# Side-chain changes in a minibinder against a Methylotenera adhesin E-like protein

A tryptophan set among the target's strands marks this binding site, offering its broad ring to nonpolar side chains. The target is a surface-adhesin protein E-like domain-containing protein from Methylotenera, and the binder is a 66-residue minibinder.

Target sequence: MRKFIMIVLAVWSSLAQAEWTMIQTNDNGNMYIDFGSVQRTAGLVTVSTLSDYYVQQAKGELSSQWLELHDCKNKKFKALSIQYYADNMAKGAVLTTYRLPEAETGWSDVVPYSIGELKANVICSR

Starting binder: DEKEIEKLIKKLEKKFGKGIAADYTEKNMFGEYEVMIYKEKTNEIPLLVFALNKKMLIKALKKKLK

The two are predicted to dock like this:
């Protein structure tokens, strides 16, 4: 007879929290980065980001969380997954999840002179 | 040119096969033009394109059709 369940649950709840830092605001909402989620490997950076909307979007979401992979040298990124949430700040029901199934093509160019470039610069700089 | 963007999106949908849908957004959270191509049943996204304006979006979509 062996009951392992209690120890595992305590550890899980401590590690699940994102810490959102606002990096930009505009007419559509606020943009955040979870800097605690940053992982760097050989010029590639993975990070969670969040778009938090003032107004409910077409698919019913008030926020969307992205897991992004950035190639900082070549100014490109991938959306590895995108989750739409019913409430602001990645709260409430997950309405839809989009994901890139494999590490293949799917690179998007960082658009110069855009909020996307601002985000990429913050992610790719110290 | 919205008409050319629609034609290019249709060509991309055909390129990726059956059960493919597209979302076109003229001003996303980043103030950018965005096209997402995804599989309706699984929500897998084989393609996601961003551009600053319609002209640049047309160029980017044409590049993905090669």

Nothing was measured at the bench: all structures and effects on binding were computed. In each round, a script applied one or two changes to the best design so far.

## The strand edge at target Tyr98 and Pro101

Round 1 changed binder Tyr38 to Leu and Glu44 to Tyr. Tyr38 had hydrogen-bonded to target Lys59 and rested on Tyr98, while Glu44 lay against target Pro101. The result was a predicted loss. Leu38 kept the Tyr98 contact without the hydrogen bond, Tyr44 added target Arg99, and binder Met36 left Tyr98. The missing hydroxyl may have mattered, though neither change was isolated.

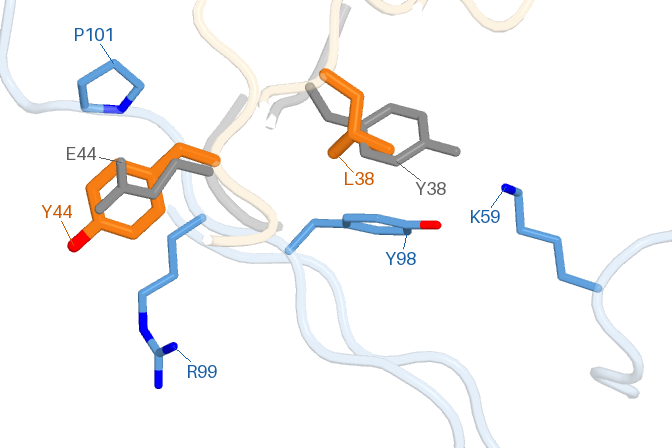
Tyr38 to Leu and Glu44 to Tyr near target Lys59, Tyr98 and Pro101, with old side chains gray, new ones orange and target residues blue. Throughout, dashed lines are the polar contacts of just the one model drawn; the text counts only contacts that most of the models share.

Round 2 changed only binder Glu44, the neighbor of target Pro101, to Thr. Predicted binding was about the same, and the starting design stayed. Thr44 merely grazed target Arg99 and Pro101, suggesting that close packing here contributed little.

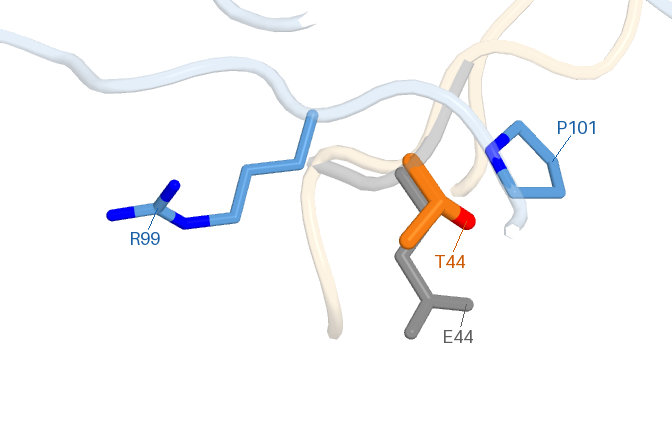
Glu44 to Thr beside target Arg99 and Pro101.

## The pocket at target Tyr53 and the patch at Trp66

Round 3 changed binder Met29 to Leu. This loop residue had made a backbone hydrogen bond to target Asn26 and sat in a pocket formed by target Asn28, Gly29, Asn30, Met31, Ser51 and Tyr53. The change was predicted to improve binding and was carried forward. Leu29 kept all these partners except Asn30. No added contact explained the gain; a branched, less flexible side chain may cost less to hold in place.

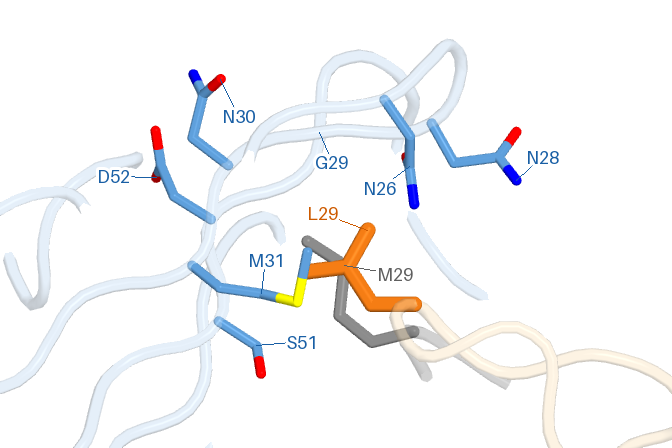
Met29 to Leu among target Asn26, Asn28, Met31 and Ser51.

Round 4 changed binder Leu29 to His in that pocket, and Lys64, which had brushed target Trp107, to Ile. A predicted loss followed. His29 gained a hydrogen bond to target Ser51 but gave up Asn28, Gly29 and Met31, and Ile64 made no lasting contact. The polar bond probably did not repay the lost packing.

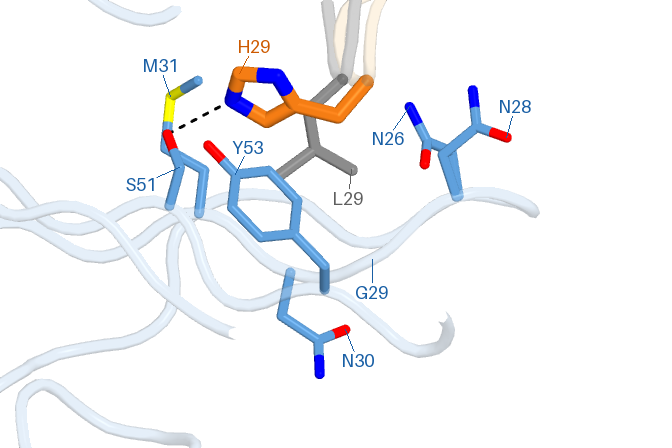
Leu29 to His with target Asn26, Met31, Ser51 and Tyr53.

In round 5, binder Phe50, a strand residue lying against target Trp66, Phe77 and Ser108, became Tyr. This was predicted to impair binding. Tyr50 retained Phe77 and Ser108 but lost Trp66. Because tyrosine differs only by a hydroxyl, that polar group likely fitted poorly among the aromatic rings.

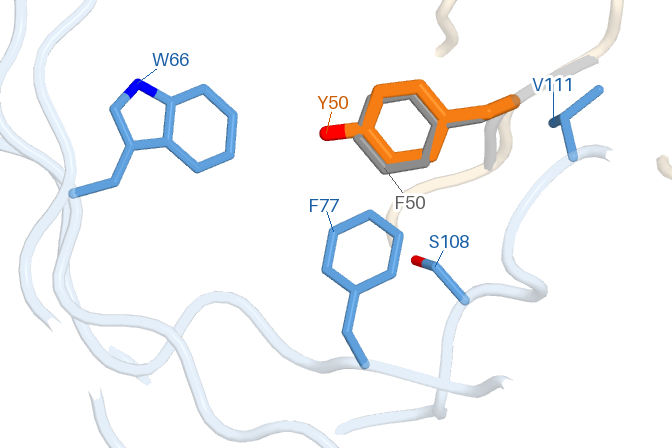
Phe50 to Tyr beside target Trp66, Phe77 and Ser108.

## Around target Ile115 and Val111

Round 6 changed binder Glu26 to Tyr and Gly31 to Lys, at strand positions with no persistent target contact. The pair brought a predicted gain and was kept. Lys31 lay against target Ile115, while Tyr26 still found no steady partner. Nearby contacts shifted, with binder Phe30 leaving target Lys119 and binder Glu32 loosening from target Val111. Lysine's hydrocarbon stem may have usefully covered Ile115, but the credit could not be divided.

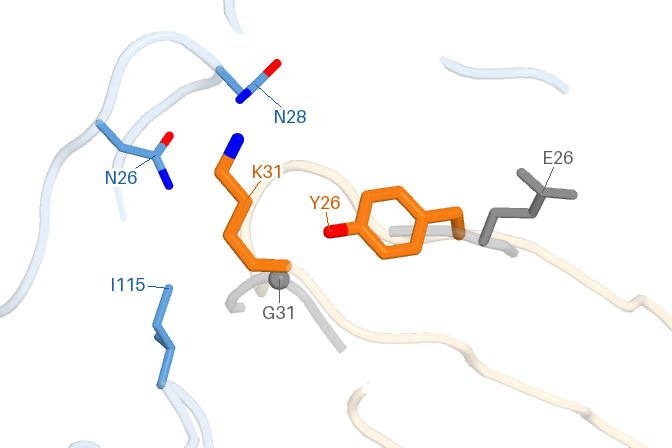
Glu26 to Tyr and Gly31 to Lys near target Asn26, Asn28 and Ile115.

Round 7 changed binder Lys27 to Glu and Ala51 to Phe. Lys27 had lightly touched target Tyr53 and Tyr84, and Ala51 had just reached target Val111. The predicted loss was large. The binder could not be placed reliably, so no contacts could be read; crowding by the ring or the reversed charge were possible causes.

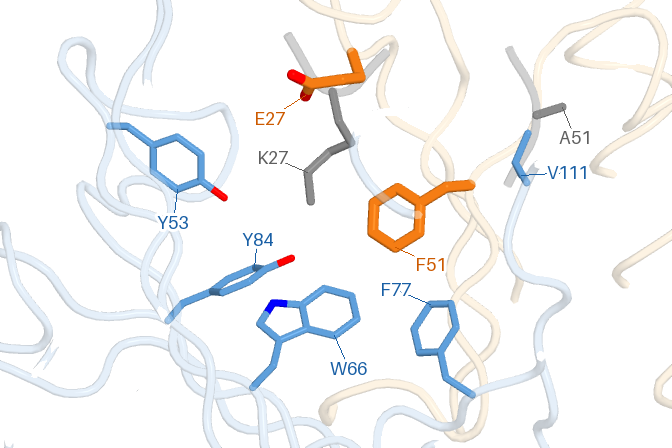
Lys27 to Glu and Ala51 to Phe, overlaid on the earlier pose, near target Tyr53, Tyr84 and Val111.

Round 8 changed binder Leu29 to Ser in the pocket, and Leu52, which had rested on target Val111 and Ser114, to Glu. Together they were predicted to impair binding severely. Ser29 kept its backbone bond but packed only against target Asn28, and Glu52 skimmed target Val111 and Pro112. Removing nonpolar surface from both loops was the likely cost.

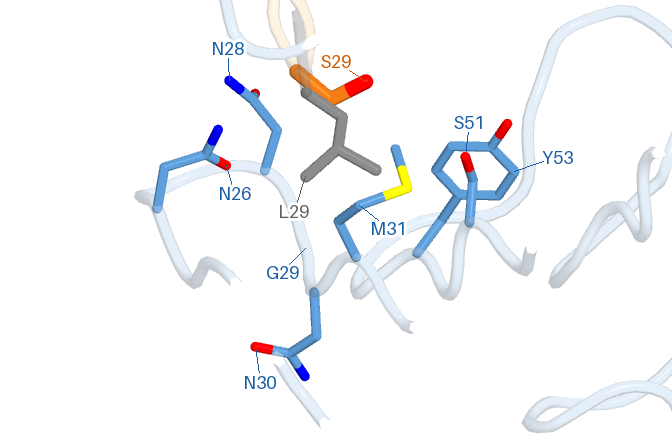
Leu29 to Ser among target Asn26, Asn28, Met31 and Tyr53.

## The strand face at target Tyr98

Round 9 changed binder Asn28 to His and Met36 to Tyr. They had touched the target's own Asn28 and its Tyr98, respectively. The outcome was a predicted loss. His28 added a backbone hydrogen bond to target Asn28, and Tyr36 reached target Trp66 and Ile82 as well as Tyr98. These richer contacts did not explain the result.

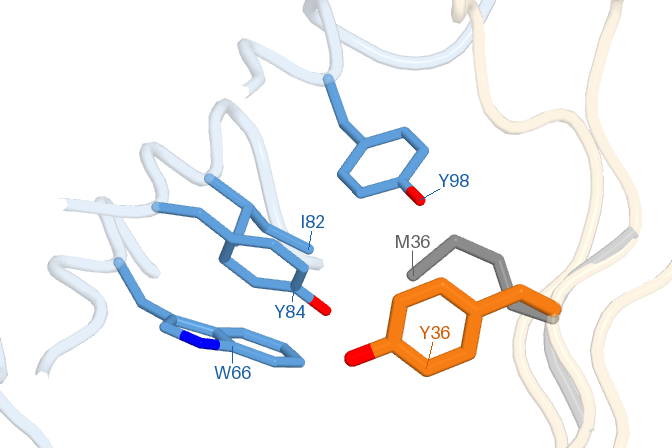
Met36 to Tyr beside target Trp66, Ile82 and Tyr98.

Round 10 changed binder Glu32 to Arg and Asn43 to Asp. Glu32 had grazed target Val111 and Ser114. Asn43 had touched target Tyr98, hydrogen-bonded to the Thr97 backbone and paired backbone to backbone with Arg99. The changes were predicted to impair binding. Arg32 only brushed target Gly116, and Asp43 lost the Thr97 bond, plausibly because aspartate lacks asparagine's hydrogen-bond donor. A new salt bridge from binder Lys27 to target Glu61 did not compensate.

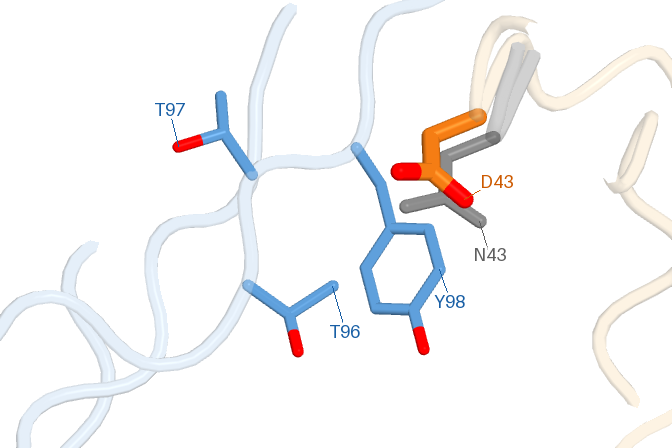
Asn43 to Asp alongside target Thr96, Thr97 and Tyr98.

## The binder's loops and their flanking strands

In round 11, binder Lys27, loosely touching target Tyr53 and Tyr84, became Thr, and binder Leu29 in the pocket became Pro. A large predicted loss resulted. Thr27 hydrogen-bonded to target Gln57, Pro29 lost target Met31, and the salt bridge from binder Lys63 to target Asp109 disappeared, although other polar contacts formed. Proline may have underfilled the pocket or strained the loop.

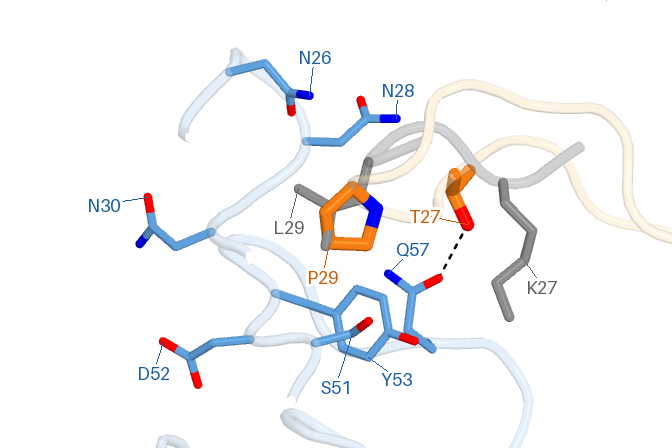
Lys27 to Thr and Leu29 to Pro near target Asn26, Tyr53 and Gln57.

Round 12 changed binder Glu34 to His and Ala51 to Leu. The old residues had made glancing contact with target Trp66 and Val111, respectively. The pair was predicted to impair binding greatly, and no dependable model of the complex emerged. As in round 7, Ala51 had been enlarged, which suggested limited room there, though it was never changed alone.

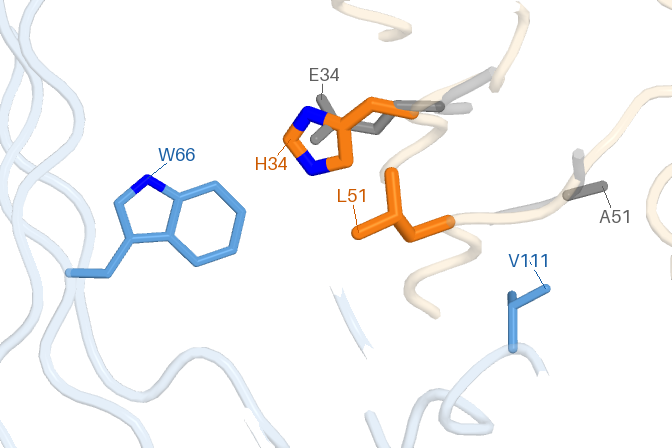
Glu34 to His and Ala51 to Leu, overlaid on the earlier pose, near target Trp66 and Val111.

Round 13 changed binder Leu52, seated against target Val111 and Ser114, to Tyr. This gave a predicted loss. Tyr52 held only Val111, even as binder Glu32 regained contact with both target residues. A compact aliphatic side chain probably matched this surface better than a long, flat one.

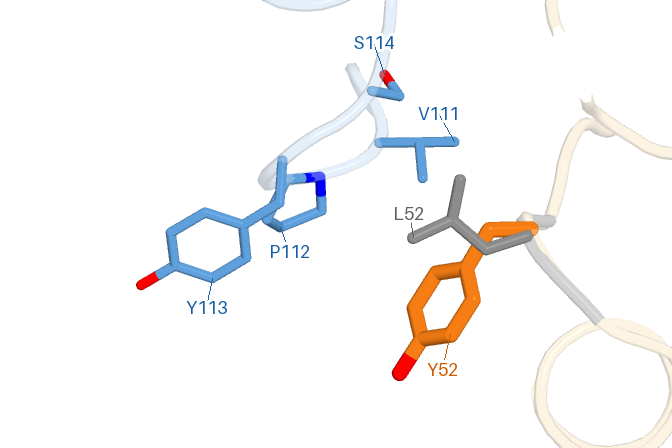
Leu52 to Tyr beside target Val111, Pro112, Tyr113 and Ser114.

Round 14 changed binder Phe30 to Gln and Pro46 to Lys. Phe30 had leaned on target Met31, and Pro46 had skimmed target Pro101 and Gly106. Binding was predicted to improve, and this became the best design so far. Gln30 hydrogen-bonded to target Ser51, while Lys46 had no stable target partner. Binder Leu29 also gained target Asn28, and binder Ile45 gained target Ile82 and Arg99. Either the new polar bond or a strand relieved of proline could have been responsible.

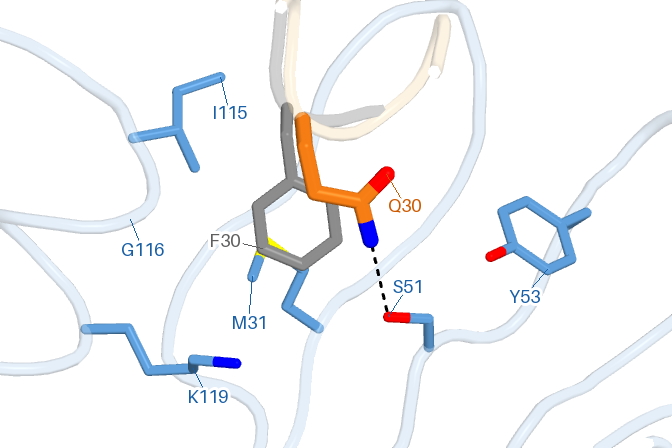
Phe30 to Gln with target Met31, Ser51, Tyr53 and Ile115.

## From the pocket to target Ile82 and Tyr84

Round 15 changed binder Leu29 to Asn and Met36 to Tyr, replacing the pocket residue and a partner of target Tyr98. The predicted loss was large, and the binding geometry was left uncertain. Asparagine is close to leucine in size but polar, so it may have suited the pocket poorly. Tyr36, also present in round 9, may have shared the blame.

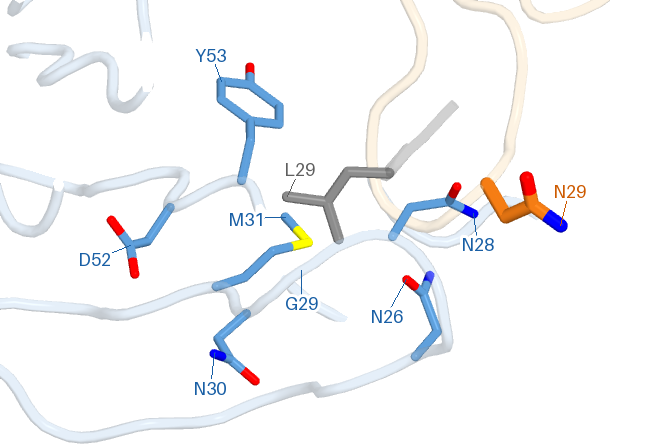
Leu29 to Asn, overlaid on the earlier pose, among target Asn26, Met31 and Tyr53.

Round 16 changed binder Thr25, a strand residue with no regular target contact, to Lys. Predicted binding held level, and the change was not kept. Lys25 hydrogen-bonded to target Tyr84 and binder Gln30 met target Met31, but binder Asp23 lost its salt bridge to target Lys59. These effects may have canceled.

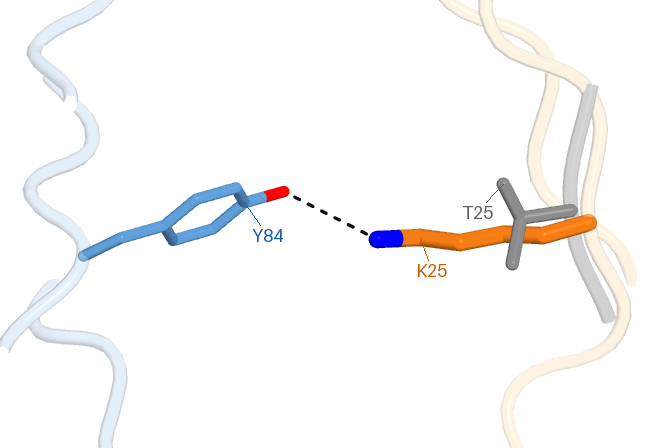
Thr25 to Lys beside target Tyr84.

Round 17 changed binder Asn28 to Lys and Met36 to Phe. The former had touched target Asn28 and made a backbone hydrogen bond to it; the latter had rested on target Tyr98. The pair was predicted to impair binding. Lys28 lost the hydrogen bond, while Phe36 spread onto target Trp66 and Ile82. Every ring tried at position 36 thus accompanied a predicted loss, hinting that flexible methionine fitted better, although each came with another change.

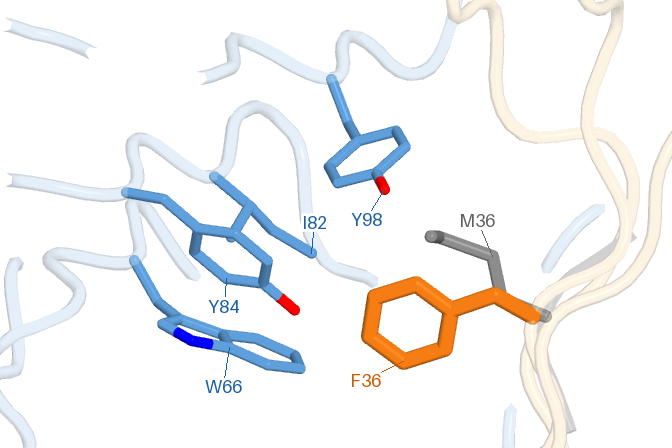
Met36 to Phe beside target Trp66, Ile82 and Tyr98.

Round 18 changed binder Leu29 to Tyr in the pocket, and Leu48 to Met. Leu48 had lain against target Trp66, with a backbone hydrogen bond to Ser108. Predicted binding was essentially unchanged, and neither change was kept. Tyr29 left target Ser51 but reached Ile115 and hydrogen-bonded to Gln24 and the Met31 backbone, while Met48 added target Ile82. The pocket apparently accepted a large ring. Any benefit may have been offset as binder Asn28 and Lys31 lost packing and binder Glu44 approached the like charge of target Glu104.

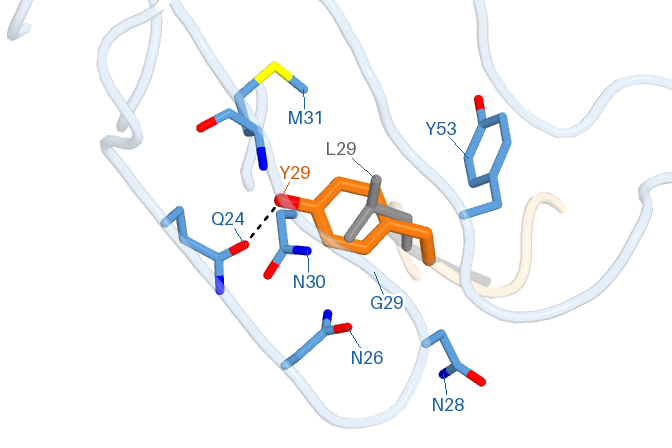
Leu29 to Tyr among target Gln24, Asn26, Met31 and Tyr53.

## The whole interface

The best design overall came from round 14 and showed a large predicted gain over the start. It carried Glu26 to Tyr, Met29 to Leu, Phe30 to Gln, Gly31 to Lys and Pro46 to Lys, and its interface was modelled with confidence.

Final binder: DEKEIEKLIKKLEKKFGKGIAADYTYKNLQKEYEVMIYKEKTNEIKLLVFALNKKMLIKALKKKLK

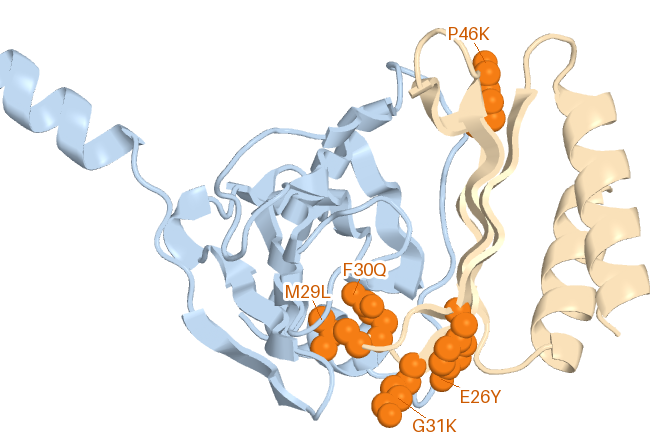
The final complex, with the target pale blue, the binder pale orange and side chains that differ from the start as orange spheres.

The predictions favored a sizable, largely nonpolar side chain at binder position 29, in the pocket by target Met31 and Tyr53. Leucine outperformed methionine, and tyrosine was tolerated alongside Met48. They also favored Phe50 against target Trp66 and Phe77, and Leu52 against target Val111 and Ser114. Binder Gln30, bonding to target Ser51, and Lys31, covering target Ile115, belonged to favorable pairs, though neither was tested alone.

In the modelled complex, binder Asn43 and Ile45 paired with the backbone of target Arg99, with the Asn43 amide also bonding to target Thr97. Binder Met36 and Tyr38 covered target Tyr98, and binder Leu48 rested on target Trp66. Binder Asp23 and Lys63 formed salt bridges with target Lys59 and Asp109.

The predictions disfavored tyrosine at binder positions 50 and 52. On the weaker evidence of paired changes, they also disfavored His, Ser, Asn or Pro at 29, aromatic rings at 36, Leu at 38, Asp at 43 and bulky replacements for Ala51. Overall, they favored preserving close nonpolar fit and strand pairing over simply adding contacts.